User: The target is membrane-anchored ubiquitin-fold protein 6, from Euphyllophyta: MAGEEDWIELKFRLADGTDIGPSKYNQSMTVSSLKEKLISQWPKDKENTPKTVNDMKLINAGKILENNRTLAESRLPVCELPGMIITMHIVLRLPTLDKKSEKLQNDPPMKNRCVCTIL

The starting design is a 70-residue minibinder: SNPAQAAADEAAFRSYMRVLRRIAREFGISPRNRRRARRELRREFRRYQRAGMVSEFDPVFWRVLQRYIQ

Co-folded model of the target and the binder:
């Protein structure tokens, strides 16, 4: 028996700027169960795959969700409007790749500033 | 460059630093690496601030933060 009022729609934003979801989840689900589901369904086109629940933190509105609480207990910003999607940030504990990320010092999108160049 | 905008920008940076502190505690990030992350984030934030692009800083924050967790 599934109560439709118990479902929320979540989207998970990764550090590389891509998303997982949105998908619907039951609010009675614990955060740890949600993480296990995410790990089991992790997109295969992502190089960085978490192995355990402890490798993953879910953040919403600057708060880290606690594994042993349900989504309902985590006091997510329940949408005042039906169909609103709650965005969470996923932060992963990964043992590699730190050296490859050192080159990601990106300029703001307006890099072609007006410098009076003729060339 | 006006005082109201400068105050709003600094408040935004403080909000990012609150998130950094929470995550650093949770992941056990060393005080040294926390200081490095803060310095890098302040440097990047100033670049975005000078460009008038503070509203676009979120992806930079999460990308830098992720590097210090591993």

Where does it sit?

Expert: Binder helices 1 and 3 cover target strands bearing Lys57, Ile59, His89 and Val91, while helix 2 meets the target loop around Pro108. All structures here are modelled, and every binding outcome is a prediction drawn from them, not a measurement.

User: In helix 1, Phe27 rests against target Lys57, Val91 and Arg93. Is binding enhanced by F27E?

Expert: No, predicted binding is diminished, and no reliable pose emerges. Glutamate probably cannot replace the ring's nonpolar packing. The start remains the working design.

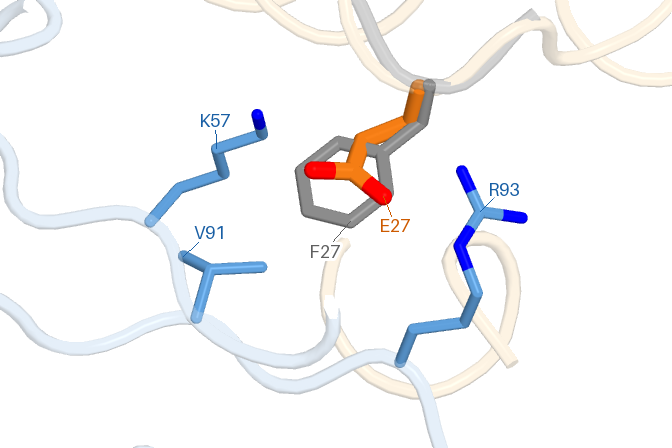
F27E is overlaid on the earlier pose, old side chain gray and new orange, with target Lys57, Val91 and Arg93 in blue. In every panel, a dashed line is a polar contact in that particular model; some don't hold up in repeat predictions, and the text doesn't count them.

User: Gln66 in helix 3 touches target Ala15 and hydrogen-bonds to Leu92's backbone; the binder's terminal Gln70 grazes Leu94. Could Q66Y/Q70K give a tighter hold?

Expert: No, a looser hold is predicted. Losing the hydrogen bond may matter, but the placement is uncertain and neither edit is isolated.

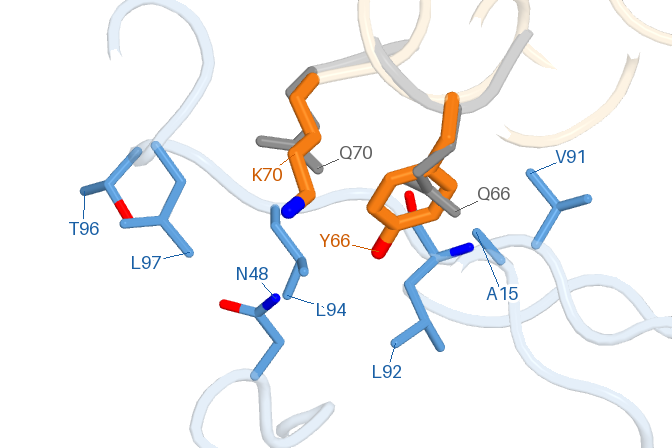
Q66Y/Q70K is overlaid on the earlier pose near target Ala15, Leu92 and Leu94.

User: Val19 in helix 1 meets target Gly62, and Ile69 in the binder's tail meets Val91 and Arg93. Describe how V19Y/I69E binds compared with the working design.

Expert: It is expected to bind more weakly, with no dependable pose. Bulk at 19 or charge beside target Val91 could be responsible.

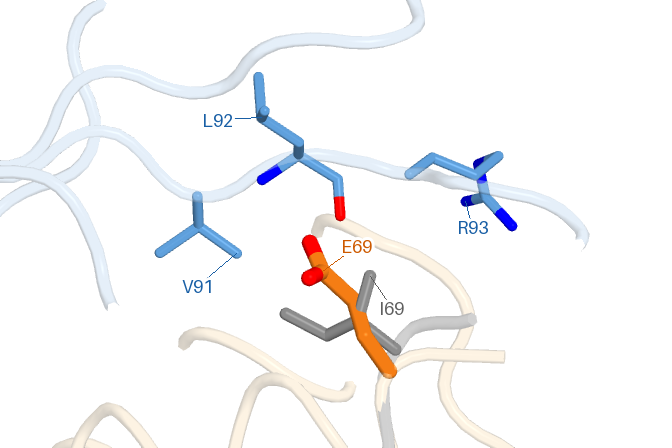
I69E is overlaid on the earlier pose near target Val91, Leu92 and Arg93.

User: F27Y/R67T changes the ring beside target Val91, plus helix 3's Arg67, which touches target Ser101. Is it tighter or looser?

Expert: Looser, by prediction. Without a trustworthy pose, contacts cannot explain why.

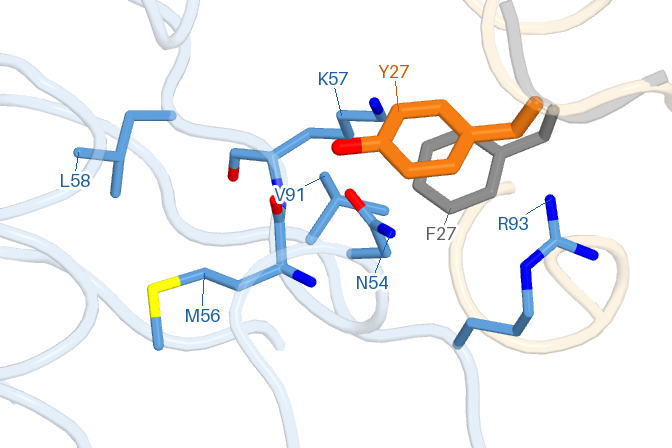
F27Y is overlaid on the earlier pose near target Lys57, Val91 and Arg93.

User: F27W/R63W replaces that same phenylalanine and helix 3's Arg63, which lies against target Leu104. Is binding enhanced?

Expert: Yes, predicted binding is enhanced, and this becomes the working design. Trp27 keeps the old ring's neighbors and adds target Asp55, Met56 and Leu92, while Trp63 only brushes Ala15 and Pro108. The pose shifts: binder Asp58 gains a hydrogen bond to His89, and binder Arg47 loses its salt bridge to Asp107. Broader packing at 27 plausibly helps, though the edits share the credit.

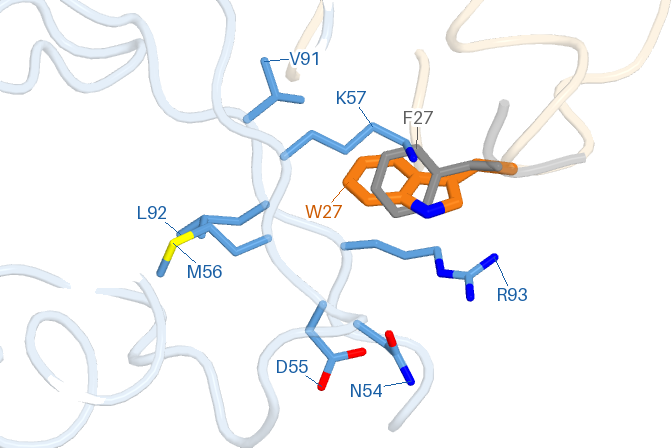
F27W is shown with target Asp55, Met56, Lys57, Val91 and Arg93.

User: Glu26 in helix 1 forms a salt bridge with target Lys57, and Ile69 still contacts target Val91 and Arg93. Could E26D/I69V tighten the hold?

Expert: Yes, a far tighter hold is predicted, and both edits carry forward. Asp26 keeps the salt bridge, Val69 only skims the target, and binder Gln66 gains packing against Leu92. The shorter side chains may let the helices settle better, but their separate contributions are unknown.

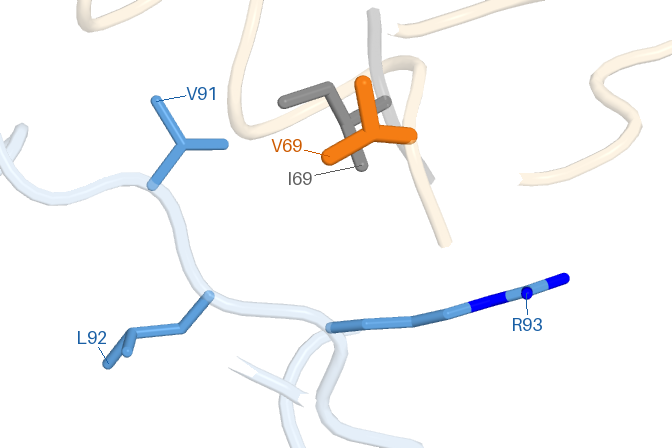
I69V is shown with target Val91, Leu92 and Arg93.

User: Trp62 in helix 3 contacts target Ile59 and Val91 and hydrogen-bonds to His89. How does W62V compare with the working design?

Expert: It is predicted to bind more tightly and is kept. Val62 fits against target Ala15, His89 and Val91 without that hydrogen bond. Binder Ser15 and Tyr16 now reach target Gly62, and binder Val19 moves from Gly62 to Lys63. The smaller residue may leave room for helix 1 to engage this loop.

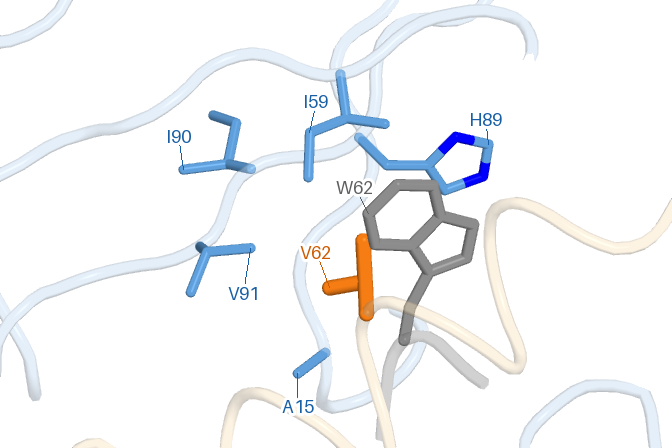
W62V is shown with target Ala15, Ile59, His89 and Val91.

User: Tyr16 leans on target Gly62, and Trp27 now supplements its packing with a hydrogen bond to target Asn54's backbone. Does Y16Q/W27Q enhance binding?

Expert: No, computed binding is greatly diminished. Gln16 makes no lasting contact, and Gln27 merely grazes target Lys57 and Arg93. Lost aromatic surface at either or both positions is the likely cause.

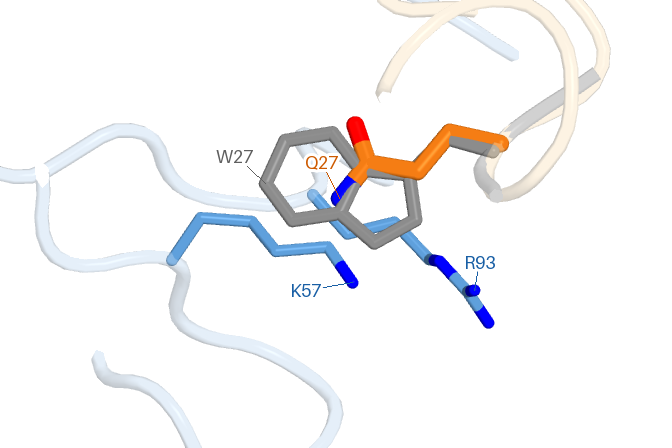
W27Q is shown near target Lys57 and Arg93, with the old binder overlaid on the new pose.

User: W27Y/E44A swaps that broadly packed tryptophan and helix 2's Glu44, which has no stable target contact. Could it hold tighter?

Expert: No, the predicted hold stays similar, so neither edit is kept. Tyr27 hydrogen-bonds to the backbones of target Asn54 and Met56, while Ala44 finds no partner. Tyrosine apparently suffices here, although it was part of a losing pair on the starting design.

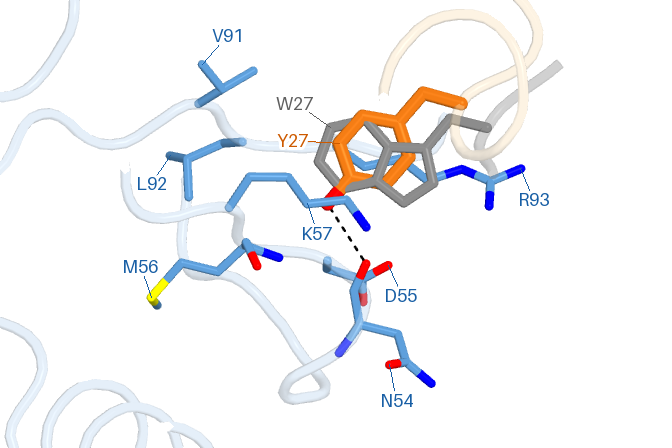
W27Y is shown with target Asn54, Met56, Lys57 and Arg93.

User: Tyr48 in helix 2 touches target Met110 and hydrogen-bonds to its backbone. Describe how Y48F binds.

Expert: It is expected to bind about as the working design does. Phe48 retains the packing, suggesting the hydroxyl adds little.

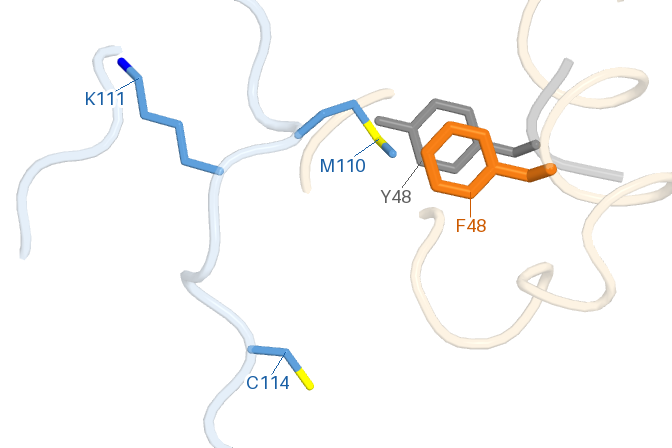
Y48F is shown with target Met110, Lys111 and Cys114.

User: Neither binder Glu44 nor its loop residue Glu56 steadily contacts the target. Is E44Y/E56Y tighter or looser?

Expert: Neither; predicted affinity roughly matches the working design. Tyr44 brushes target Pro108 and Tyr56 meets Leu119, but binder Trp63 loses a hydrogen bond to Gln105, and binder Gln66 leaves Leu104. Gains and losses may cancel.

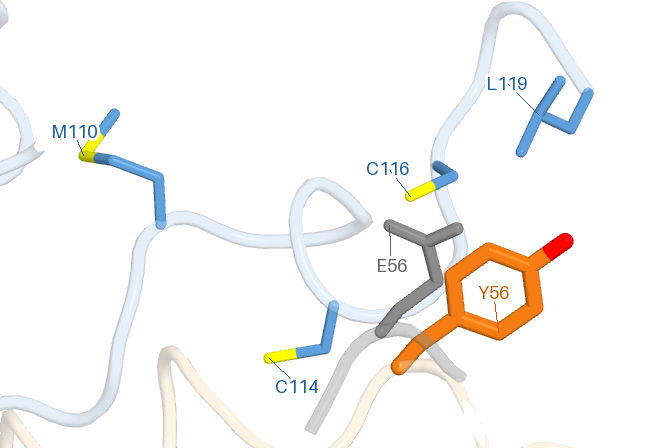
E56Y is shown with target Met110, Cys116 and Leu119.

User: E44D/A51W changes the unengaged Glu44 and helix 2's Ala51, which grazes target Cys116. Is binding enhanced?

Expert: No, it is essentially unaltered in the prediction. Asp44 stays unengaged and Trp51 only skims target Thr117 and Ile118, probably burying little surface.

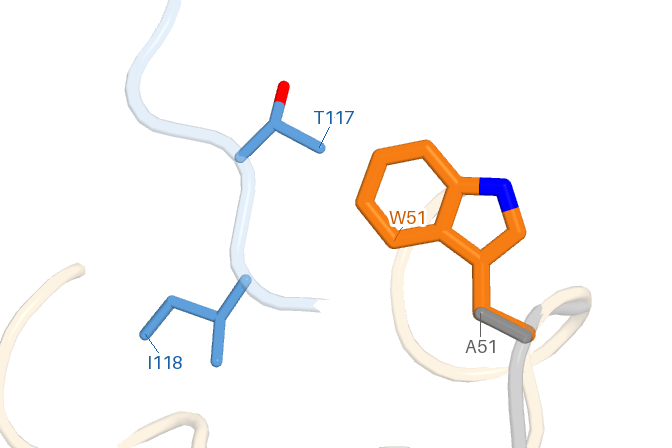
A51W is shown near target Thr117 and Ile118, with the old binder overlaid on the new pose.

User: Trp27 covers target Lys57 and Val91, whereas helix 3's Val60 has no consistent partner. Could W27Y/V60M give a tighter hold?

Expert: No, the modelled hold stays similar. Tyr27 again bonds to the target backbone, and Met60 reaches target Pro108, Pro109 and Met110. Extra contact with that loop may be worth little.

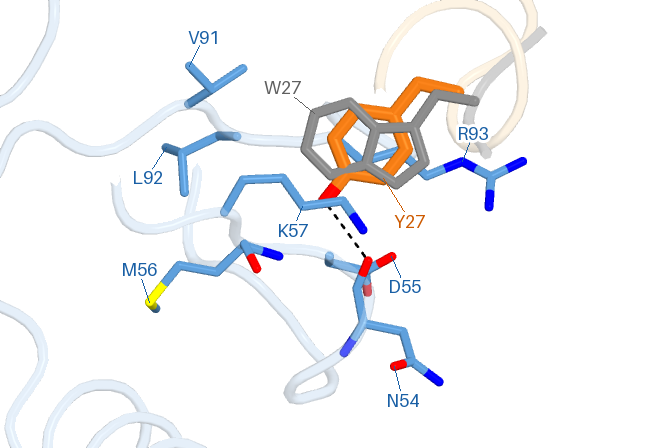
W27Y is shown with target Asn54, Met56, Val91 and Arg93.

User: How does E44W alone, at that unengaged helix 2 position, compare with the working design?

Expert: Predicted binding is about the same. Even tryptophan finds no steady contact, suggesting the position lies outside the interface.

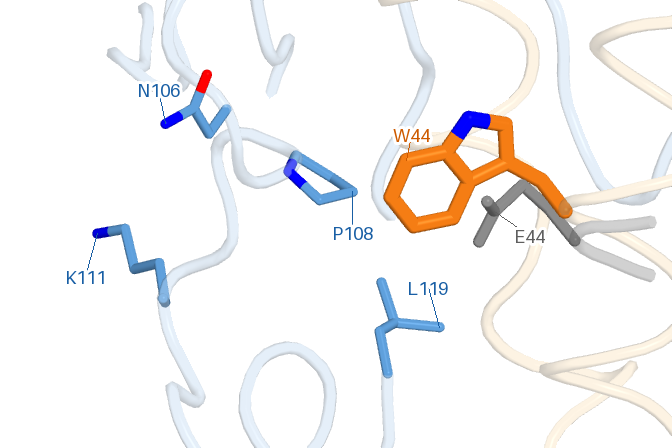
E44W is shown with target Asn106, Pro108 and Lys111.

User: Tyr48 contacts target Met110, and helix 3's Leu65 contacts target Val91. Is Y48H/L65F tighter or looser?

Expert: Neither; computed affinity is comparable. His48 loses hold of Met110 and Phe65 only brushes Val91, so neither original contact appears essential.

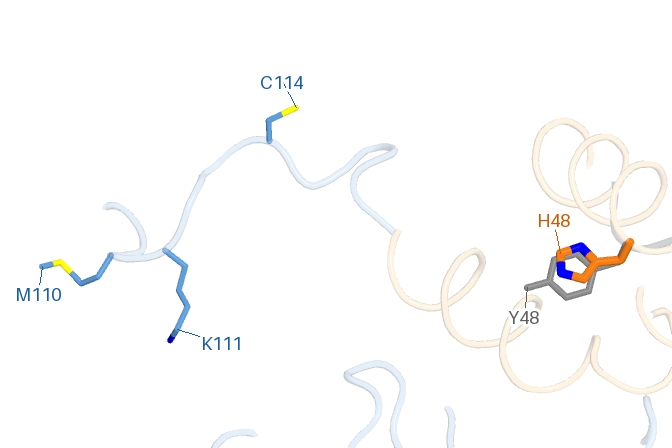
Y48H is shown with target Met110, Lys111 and Cys114.

User: Asp58 in helix 3 touches target Asn60 and His89 and hydrogen-bonds to the backbones of Ala61 and Gly62. Is binding enhanced by D58Y?

Expert: No, predicted binding is sharply diminished. Tyr58 still bonds to that loop, but binder Ser15 and Tyr16 lose target Gly62, and binder Val19 loses Lys63. The bulky ring probably crowds helix 1 away.

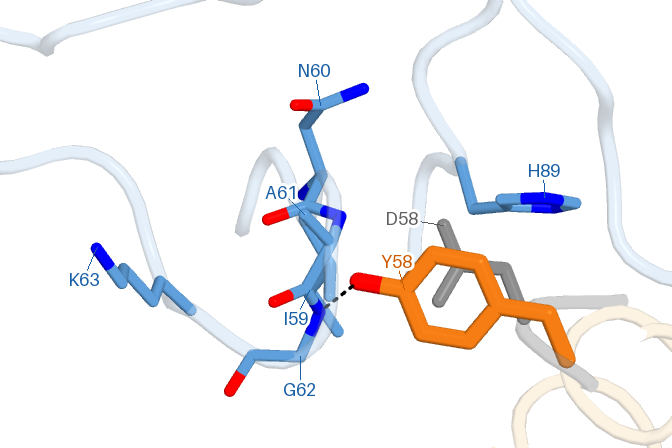
D58Y is shown with target Asn60, Ala61, Gly62 and His89.

User: Which design ranks best overall?

Expert: The one carrying E26D/F27W/W62V/R63W/I69V, with a confidently modelled interface and far better predicted binding than the start: SNPAQAAADEAAFRSYMRVLRRIARDWGISPRNRRRARRELRREFRRYQRAGMVSEFDPVFVWVLQRYVQ

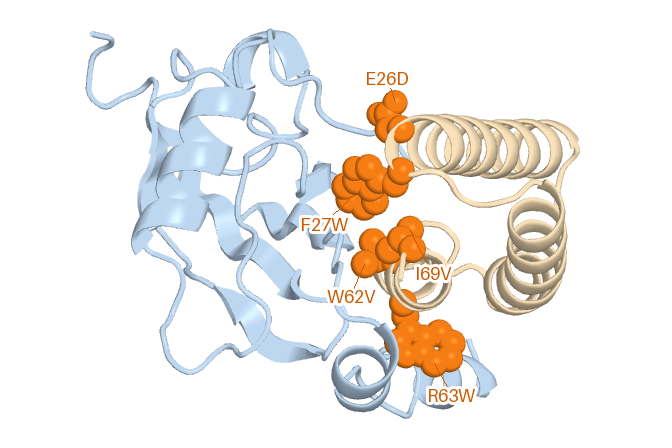
The final complex shows the target in pale blue, the binder in pale orange, and side chains differing from the start as orange spheres.

User: What does this target want from a binder?

Expert: The predictions favor a broad aromatic at binder position 27, over target Lys57, Val91 and Arg93: tryptophan, with tyrosine comparable in later designs. They favor compact residues at 58 and 62, aspartate to bond with the target's Ala61 and Gly62 backbone and valine beside His89 and Val91, apparently leaving room for binder Ser15, Tyr16 and Val19. Asp26, salt-bridged to target Lys57, is favored together with Val69. Trp63 lines the target loop around Pro108 and Gln66 bonds to target Leu92, though neither is tested alone.

They disfavor glutamate at 27, glutamines replacing both aromatics at 16 and 27, and bulky rings at 58 or 62. The edits tried at binder positions 44, 48, 51, 56, 60 and 65 bring no clear predicted gain.